Shaping a nanobody against a Caulobacteraceae carrier domain

A serine at the start of a helix is the landmark of this site on the target, a carrier domain-containing protein from Caulobacteraceae. The helix runs on through valines, methionines and leucines to a glutamate. Nothing here is measured in a laboratory: structures and outcomes alike are computed predictions.

The target sequence is MIAEQRRAACDPRIDGIVQGLLAKRGRPAVTDLDQDLNEAGLTSVDMVNLMLAVEGEFDIEIPAALMKPEHFRTLRAIEALVAKVTAA

The starting nanobody is QVQLVETGGGSVQAGDSLTLSCAASERTSIIIVIGWYRQVPGKEREPVAALEVWGGKANYADSVEGRFTISRDNAKNTMYLRMSSLKPEDTAVYYCAADTLSRSRSYEYYWGQGTQVTVSS

Modelled complex:
Amino acid sequence: MIAEQRRAACDPRIDGIVQGLLAKRGRPAVTDLDQDLNEAGLTSVDMVNLMLAVEGEFDIEIPAALMKPEHFRTLRAIEALVAKVTAA
Amino acid sequence: QVQLVETGGGSVQAGDSLTLSCAASERTSIIIVIGWYRQVPGKEREPVAALEVWGGKANYADSVEGRFTISRDNAKNTMYLRMSSLKPEDTAVYYCAADTLSRSRSYEYYWGQGTQVTVSS
């Protein structure tokens, strides 16, 4: 349990945003970085809120061309997107 | 701002099939649901089919379930309504519609111009 929380693959800020949205829906935490977040219980409205929360947390503006469901479908995808935007 | 453009309407006979298309323009508002409504003159618009963009789940009005299929081509940003086993009571103007959410978290609704579908006996 605790070892999974320490995995370097997921930024704690991204993890916190996603788990917070899941908790608001009464859903269990997601530990698999490749779990489909829609299947885990997040809605399309949650996806939009997720996108906006990520922008606020990382102080970035995600280009409109990248604000697509595929970039926010999993924890891994979100982390990859943030890395891409911040490297630019 | 989202612009929706319908194509594919026309006149057919009962039992025929017809496919409607809806092309959505790229904008700053995020589309969360996209679908079809229809309207017979003198009546209220009624929902026909809707697709939740993120989850890909489709919902249908009881009157068309099993006959109509909604689908999306992600590469072309285009949604389709395949209508089979058409009946005269399917005659209506069909509108593409989108529920969107802006960056300020305001819900916005957009409608296409409509395309006529006429089904003769």
């Amino acid at each position: 349990m605790i070892a999974e929380q320490r995995r370097a693959a997921c930024d704690p800020r991204i993890d916190g945003i996603v788990q917070g949205l899941l908790a608001k829906r009464g859903r269990p935490a997601v530990t698999d970085l490749d779990q489909d977040l829609n299947e885990a219980g997040l809605t399309s409205v949650d996806m939009v809120n997720l996108m906006l929360a990520v922008e606020g947390e990382f102080d970035i503006e995600i280009p409109a061309a990248l604000m697509k469901p595929e970039h926010f479908r999993t924890l891994r995808a979100i982390e990859a997107l943030v890395a891409k935007v911040t490297a630019a | 701002q989202v612009q929706l453009v319908e194509t594919g309407g026309g006149s057919v006979q009962a039992g025929d099939s017809l496919t409607l298309s809806c092309a959505a323009s790229e904008r700053t508002s995020i589309i969360i649901v996209i679908g079809w409504y229809r309207q017979v003159p003198g009546k209220e618009r009624e929902p026909v089919a809707a697709l939740e963009v993120w989850g890909g789940k489709a919902n249908y009005a009881d009157s068309v379930e099993g006959r109509f299929t909604i689908s999306r081509d992600n590469a072309k940003n285009t949604m389709y309504l395949r209508m089979s086993s058409l009946k005269p009571e399917d005659t209506a103007v069909y509108y593409c519609a989108a529920d969107t959410l802006s960056r300020s978290r305001s819900y916005e609704y957009y409608w296409g111009q409509g395309t006529q579908v006429t089904v003769s006996s």

Numbering is sequential along each chain and follows no antibody scheme. Initially, binder Trp54 in CDR2 lies against target Ser44 and its surroundings. In CDR1, Ile32 also meets the serine, while Ile30 rests on target Val48, Met51 and Met67. In CDR3, Leu101 covers target Val48, Arg103 pairs with target Glu55, and Arg105 hydrogen bonds to target Asn49. Every swap is in the binder, and each variant is built on and compared with the current lead, the best design so far.

With Lys57Asn + Asp99Leu + Tyr107Ile, predicted binding goes up. Positions 57 and 99, previously without stable contacts, now graze target Asn38 and Val45 respectively, and position 107 trades a light touch on target Val45 for Val48 and Asn49. The pose shifts: binder Ile32 gains target Val45 and Val48, and binder Arg105 gains a salt bridge to Glu55, while binder Ile30, Trp54 and Arg103 give up some contact. Removing a charge beside a valine may help, but no swap can be credited individually. This variant becomes the current lead.

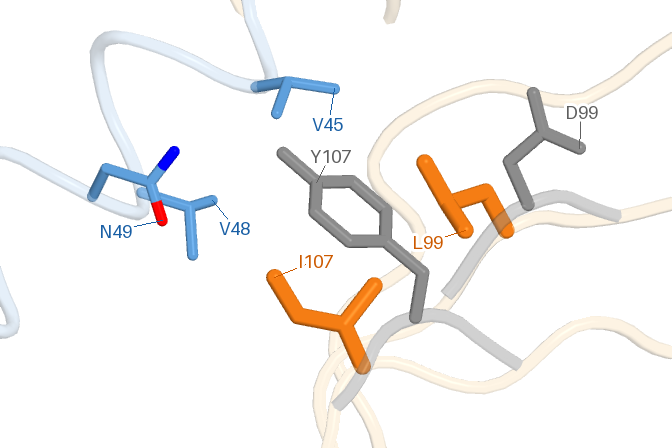
Tyr107Ile and Asp99Leu near target Val45, Val48 and Asn49, with the old binder laid onto the new pose, old side chains gray, new ones orange and target residues blue. In every panel, a dashed line is a polar contact in that particular model; only those that persist from model to model count as bonds in the text.

Gly55Val appears beneficial to modelled binding. The glycine only brushes target Asn38 and Ser44, whereas valine settles against Asn38 and Met47 and makes a backbone hydrogen bond to Ser44. Binder Trp54 also gains target Val48. A compact, branched side chain probably fills spare room and steadies the loop. The swap is kept.

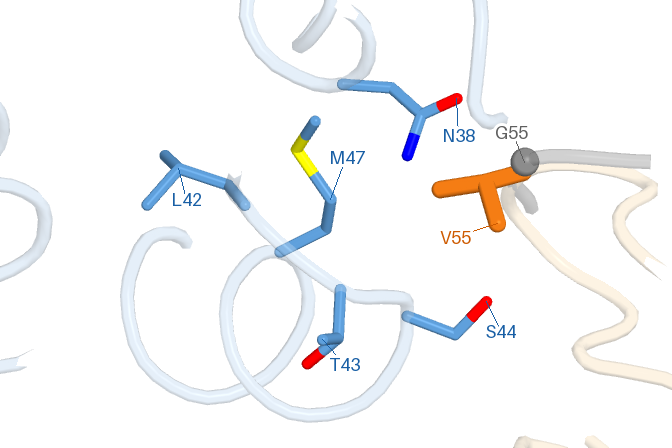
Gly55Val beside target Asn38, Ser44 and Met47.

Upon Ile32Phe + Val33Leu + Leu99Pro, the complex is predicted to form far less readily. In the lead, Ile32 sits on target Ser44, Val45 and Val48, and the other two residues skim Val45. The variant cannot be placed reliably and is dropped. Crowding by the ring or backbone strain from proline could be responsible.

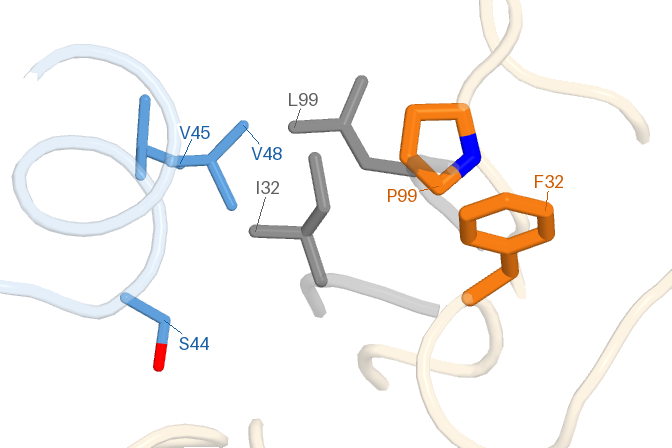
Ile32Phe and Leu99Pro, laid onto the earlier pose, near target Ser44, Val45 and Val48.

Should Ile30Met + Val55Tyr + Leu101Asp + Ile107Gln be made, recognition of the target is expected to deteriorate sharply. No dependable pose remains, and the lead stands. Tyrosine may be too large for valine's place against target Asn38 and Met47, and aspartate puts a charge where leucine covers target Val48.

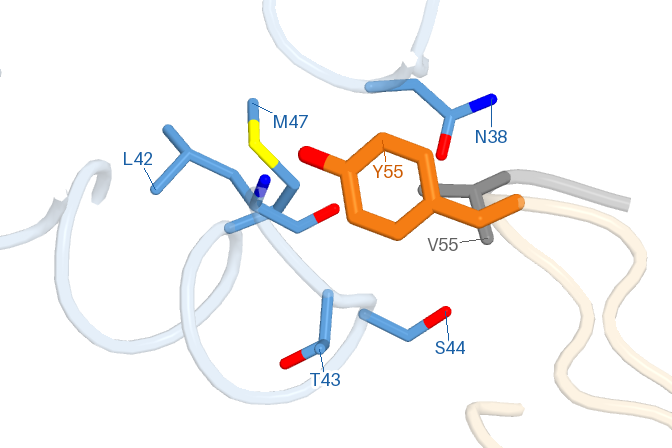
Val55Tyr with target Asn38, Ser44 and Met47.

With Ile30Thr + Asn57Val + Leu101Asn + Ile107Thr, computed binding goes down steeply. Polar side chains replace the hydrocarbon that Ile30 and Leu101 lay on target Met67 and Val48, and the docking becomes uncertain. Lost hydrophobic cover is a plausible cause, though the swaps are not separated. None is retained.

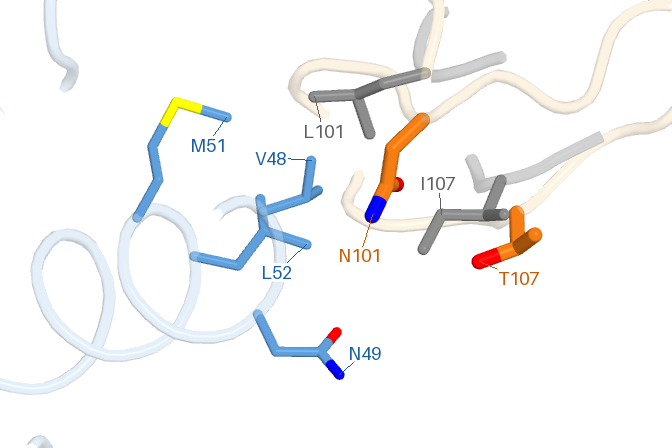
Leu101Asn and Ile107Thr with target Val48, Asn49, Met51 and Leu52.

Leu101Gly appears highly detrimental to predicted binding. Removing just the side chain that rests on target Val48 leaves no credible complex, so leucine stays. It seems to be a hydrophobic anchor, which would also fit the results for the variants carrying aspartate or asparagine here.

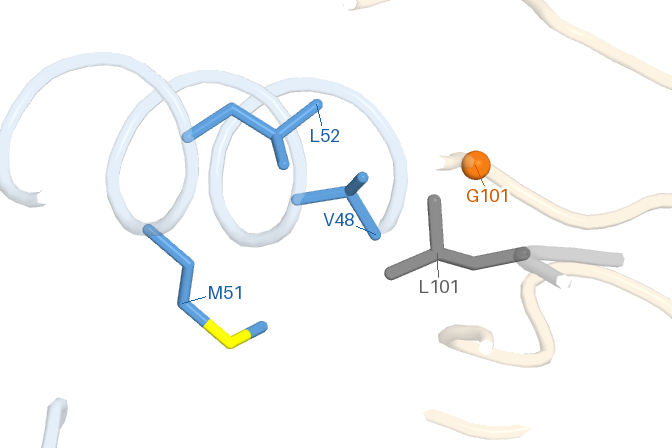
Leu101Gly opposite target Val48, Met51 and Leu52.

Upon Ile30Arg + Ile32Tyr + Asn57Ser + Ile107Leu, the modelled complex forms much less readily. In the lead, Ile30 meets target Met67 and Ile32 meets Ser44, Val45 and Val48, while the other two positions are peripheral. A charge and a bulky ring may suit these largely nonpolar spots poorly. The variant has no trustworthy pose and is set aside.

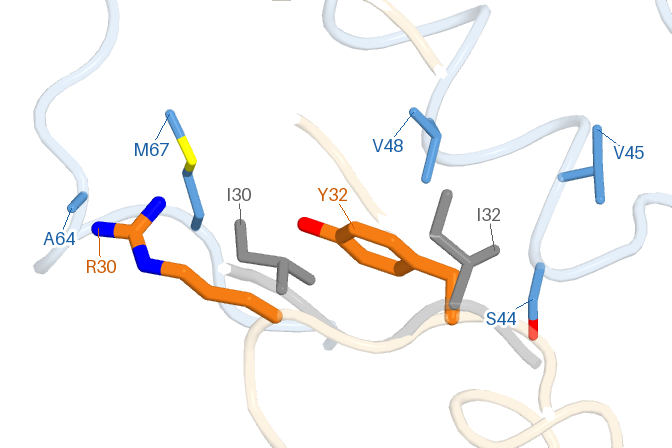
Ile32Tyr and Ile30Arg with target Ser44, Val45, Val48 and Met67.

Should Ala58Arg + Ser102Leu be made, recognition is predicted to improve. Neither position holds a lasting contact with the target before or after, so the contacts do not explain the gain. Both swaps pass into the current lead.

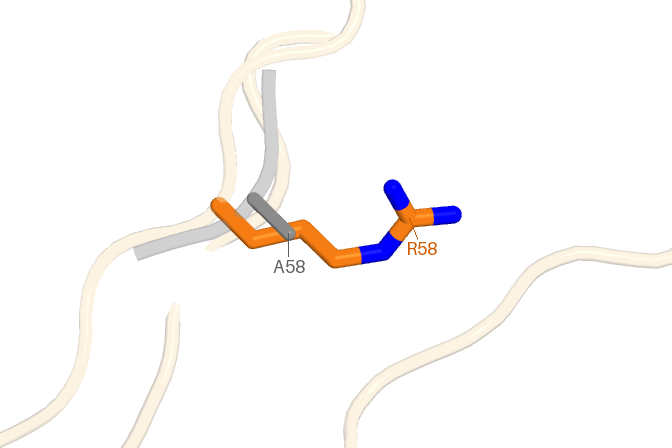
Ala58Arg, with no target residue close enough to draw.

With Ile30Val + Arg105Gln, predicted binding falls a long way. In the lead, Arg105 lies along target Leu52, forms a salt bridge with Glu55 and hydrogen bonds to the Ile62 backbone. Shorter, neutral glutamine cannot supply the salt bridge, and valine may reach target Met67 less well than Ile30. Either could account for the unresolved pose, and both are discarded.

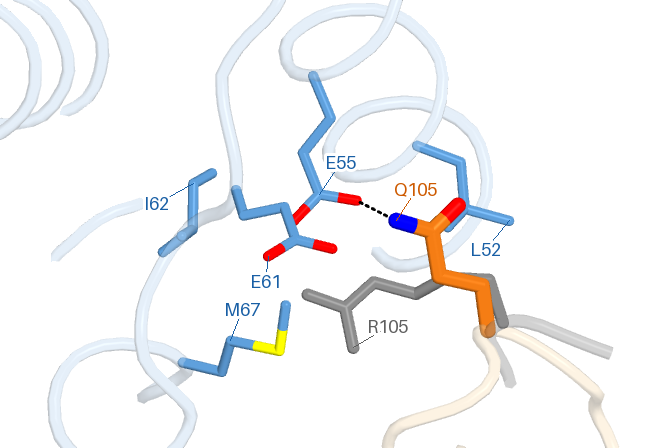
Arg105Gln with target Leu52, Glu55 and Ile62.

Val55Pro appears strongly detrimental to computed binding. Valine touches target Asn38, Ser44 and Met47, but proline keeps only Asn38, and binder Trp54 loses target Val48 and Phe72. The backbone hydrogen bond to Ser44 also disappears, plausibly because proline has no amide hydrogen to donate. Valine is retained.

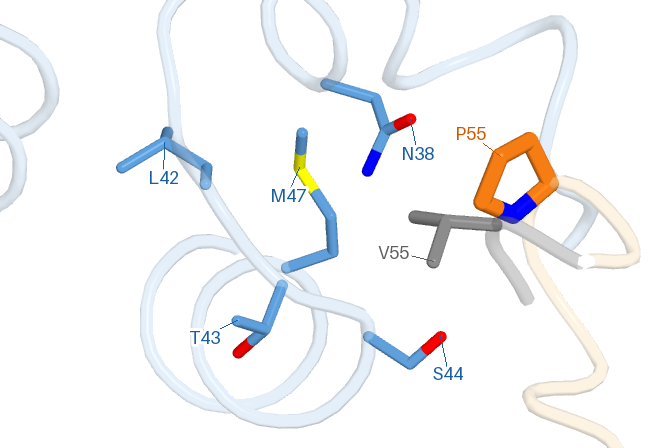
Val55Pro beside target Asn38, Ser44 and Met47.

Upon Val55Leu + Asn57Gly + Arg105Lys, the complex is expected to form far less readily. Leu55 gains target Thr43 but misses Met47, and Gly57 no longer grazes Asn38. Binder residues 54 and 55 both lose their backbone hydrogen bonds to target Ser44, although binder Glu52 gains a bond to it. Lys105 keeps target Leu52 and Glu55 but not the Ile62 backbone. Even conservative swaps seem able to upset this hydrogen bond geometry, and the lead is unchanged.

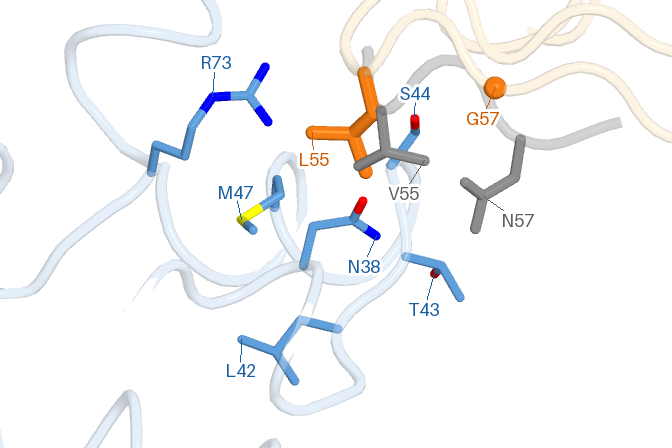
Val55Leu and Asn57Gly with target Asn38, Thr43, Ser44 and Met47.

Should Ile31Pro be made, modelled recognition will improve. Neither residue engages the target, so contacts offer no explanation. Proline might stiffen CDR1 between binder Ile30 and Ile32, which do engage it. The swap joins the current lead.

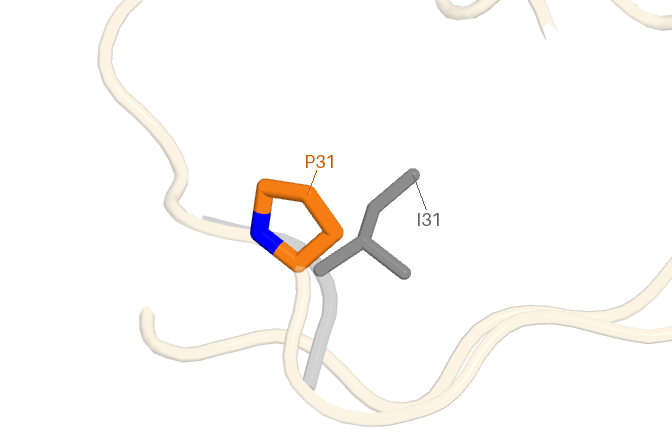
Ile31Pro, with no target residue within drawing range.

With Ile30Val + Glu52Leu + Val55Leu + Arg105Ser, predicted binding drops heavily. Leucine cannot reproduce the hydrogen bond from Glu52 to the target Ser44 backbone, nor serine the salt bridge to target Glu55. The residues facing target Met67 and Met47 change too, so the cause is unresolved. The variant finds no convincing pose and is dropped.

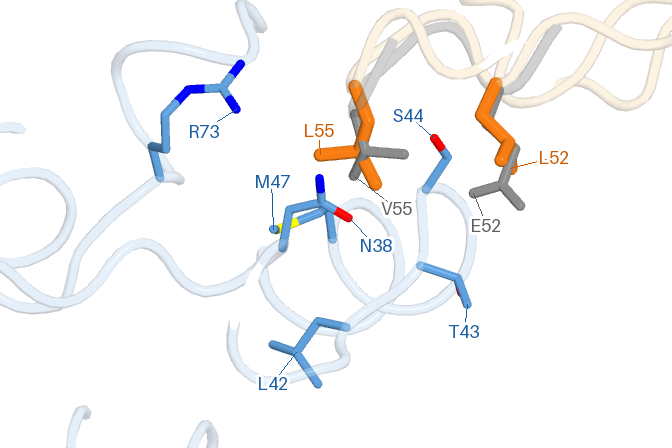
Val55Leu and Glu52Leu, laid onto the earlier pose, near target Asn38, Thr43, Ser44 and Met47.

Ile32Leu + Leu99Tyr appears very detrimental to modelled binding. Leu32 keeps target Val45 and Val48 but loses Ser44. Tyr99 presses on target Val45, which leucine only skims, and binder Leu101 loses target Leu52. Altered branching at 32 or added bulk at 99 may disturb the fit, and neither is kept.

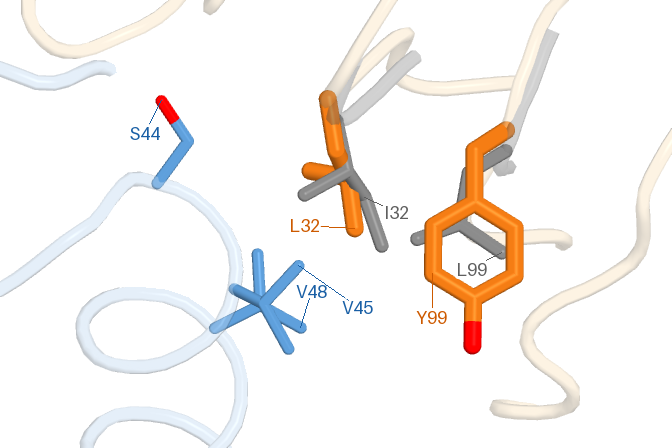
Ile32Leu and Leu99Tyr with target Ser44, Val45 and Val48.

Upon Glu108Arg, the complex is predicted to form about as readily. Neither side chain has a steady partner on the target, which probably explains why reversing the charge matters so little. The lead keeps glutamate.

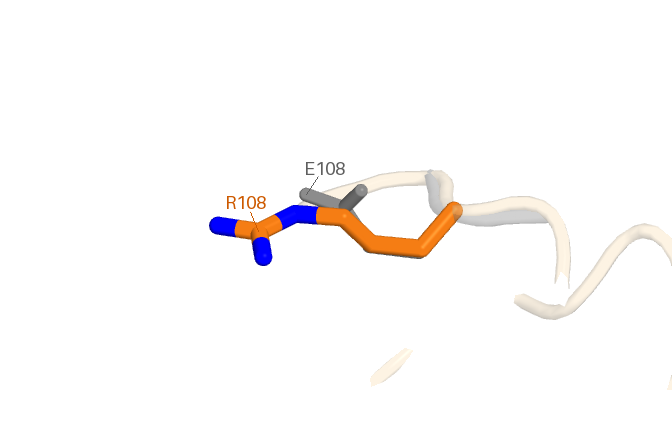
Glu108Arg, with no target residue near enough to show.

Should Thr100Leu be made, computed recognition will continue essentially unaltered. Position 100 stays out of stable contact, and a new hydrogen bond from binder Glu52 to target Ser44 brings no evident advantage. This variant is not adopted.

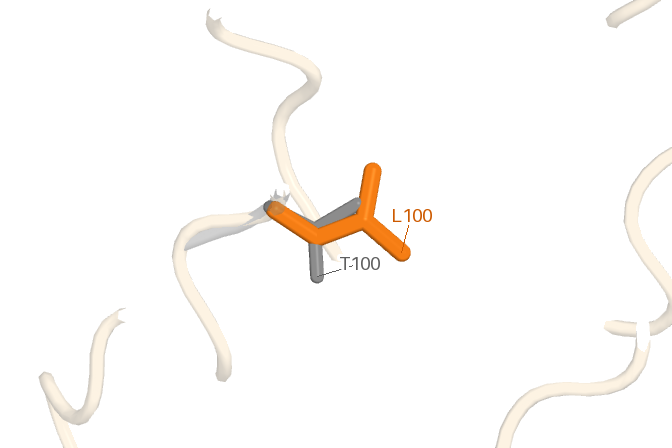
Thr100Leu, with no target residue close enough to draw.

With Leu99Phe, predicted binding goes down. Like tyrosine before it, phenylalanine turns a light touch on target Val45 into full contact. More contact need not mean a better fit, and an aromatic ring may be too bulky here. Leucine stays.

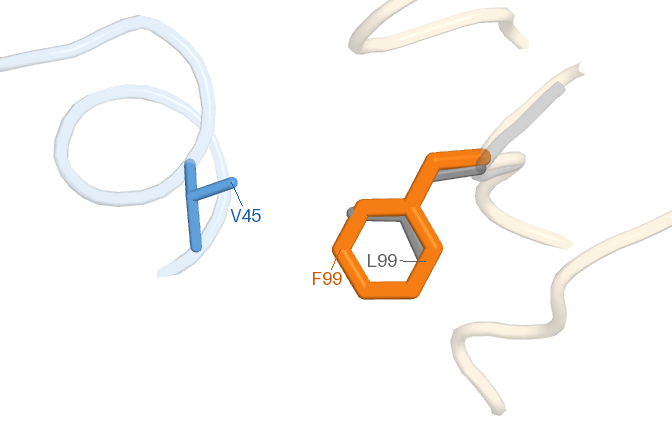
Leu99Phe beside target Val45.

Asn57Lys + Thr100Leu + Arg103Pro + Ser106Arg appears beneficial to predicted binding. Restoring lysine at 57 removes a faint contact with target Asn38, and binder Val55 loses target Met47. The other positions have no stable contacts before or after, Arg103 having already lost its original partners. The contacts do not account for the improvement, and the swaps are carried forward together.

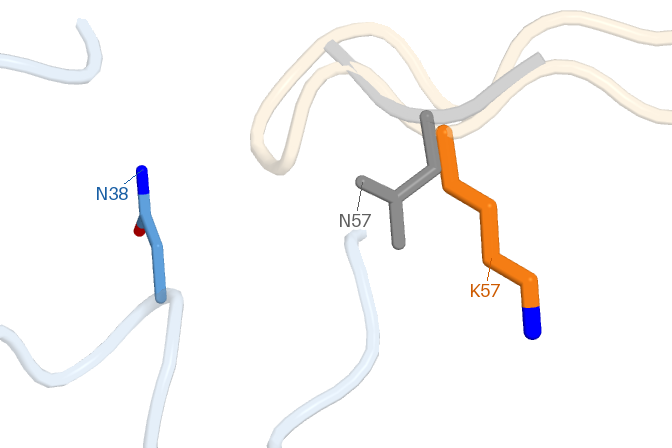
Asn57Lys near target Asn38.

This last variant is the best overall, with far better predicted binding than the start. Its sequence is QVQLVETGGGSVQAGDSLTLSCAASERTSIPIVIGWYRQVPGKEREPVAALEVWVGKRNYADSVEGRFTISRDNAKNTMYLRMSSLKPEDTAVYYCAALLLLPSRRIEYYWGQGTQVTVSS

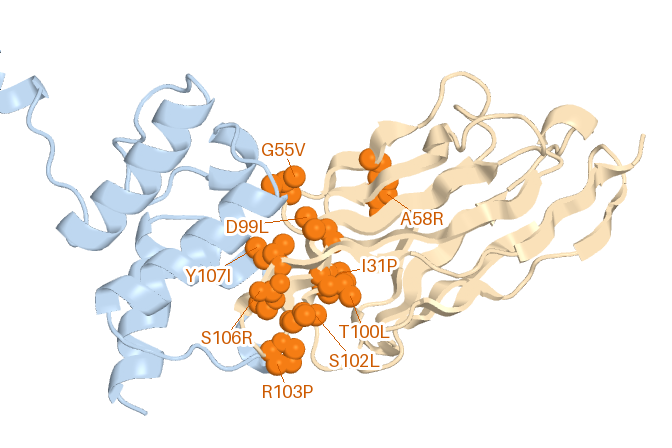
The whole final complex, with the target pale blue, the binder pale orange and side chains that differ from the start as orange spheres.

Against this target, the predictions favor a hydrophobic center held between polar anchors. The center calls for aliphatic binder residues: Leu101 on target Val48 and Leu52, Ile32 on Ser44, Val45 and Val48, and Ile30 on Met67. Binder Trp54, never swapped, spreads its large ring across target Met47, Val48, Met67, Lys68, Pro69 and Phe72. At one end, target Ser44 hydrogen bonds with binder Glu52 and through backbone bonds with Trp54 and the compact Val55. At the other, the long, cationic binder Arg105 reaches both target Glu55 and the Ile62 backbone. Single swaps support Leu101 and Val55 directly, whereas the case for Ile30, Ile32, Glu52 and Arg105 rests on contacts and combined swaps.

The predictions disfavor stripping the side chain from binder position 101, proline at 55 and aromatic rings at 99. Less certainly, they disfavor polar residues at 30 or 101, extra bulk at 32 or 55, and replacing Arg105. They also reward some changes outside the contact surface, such as proline at 31.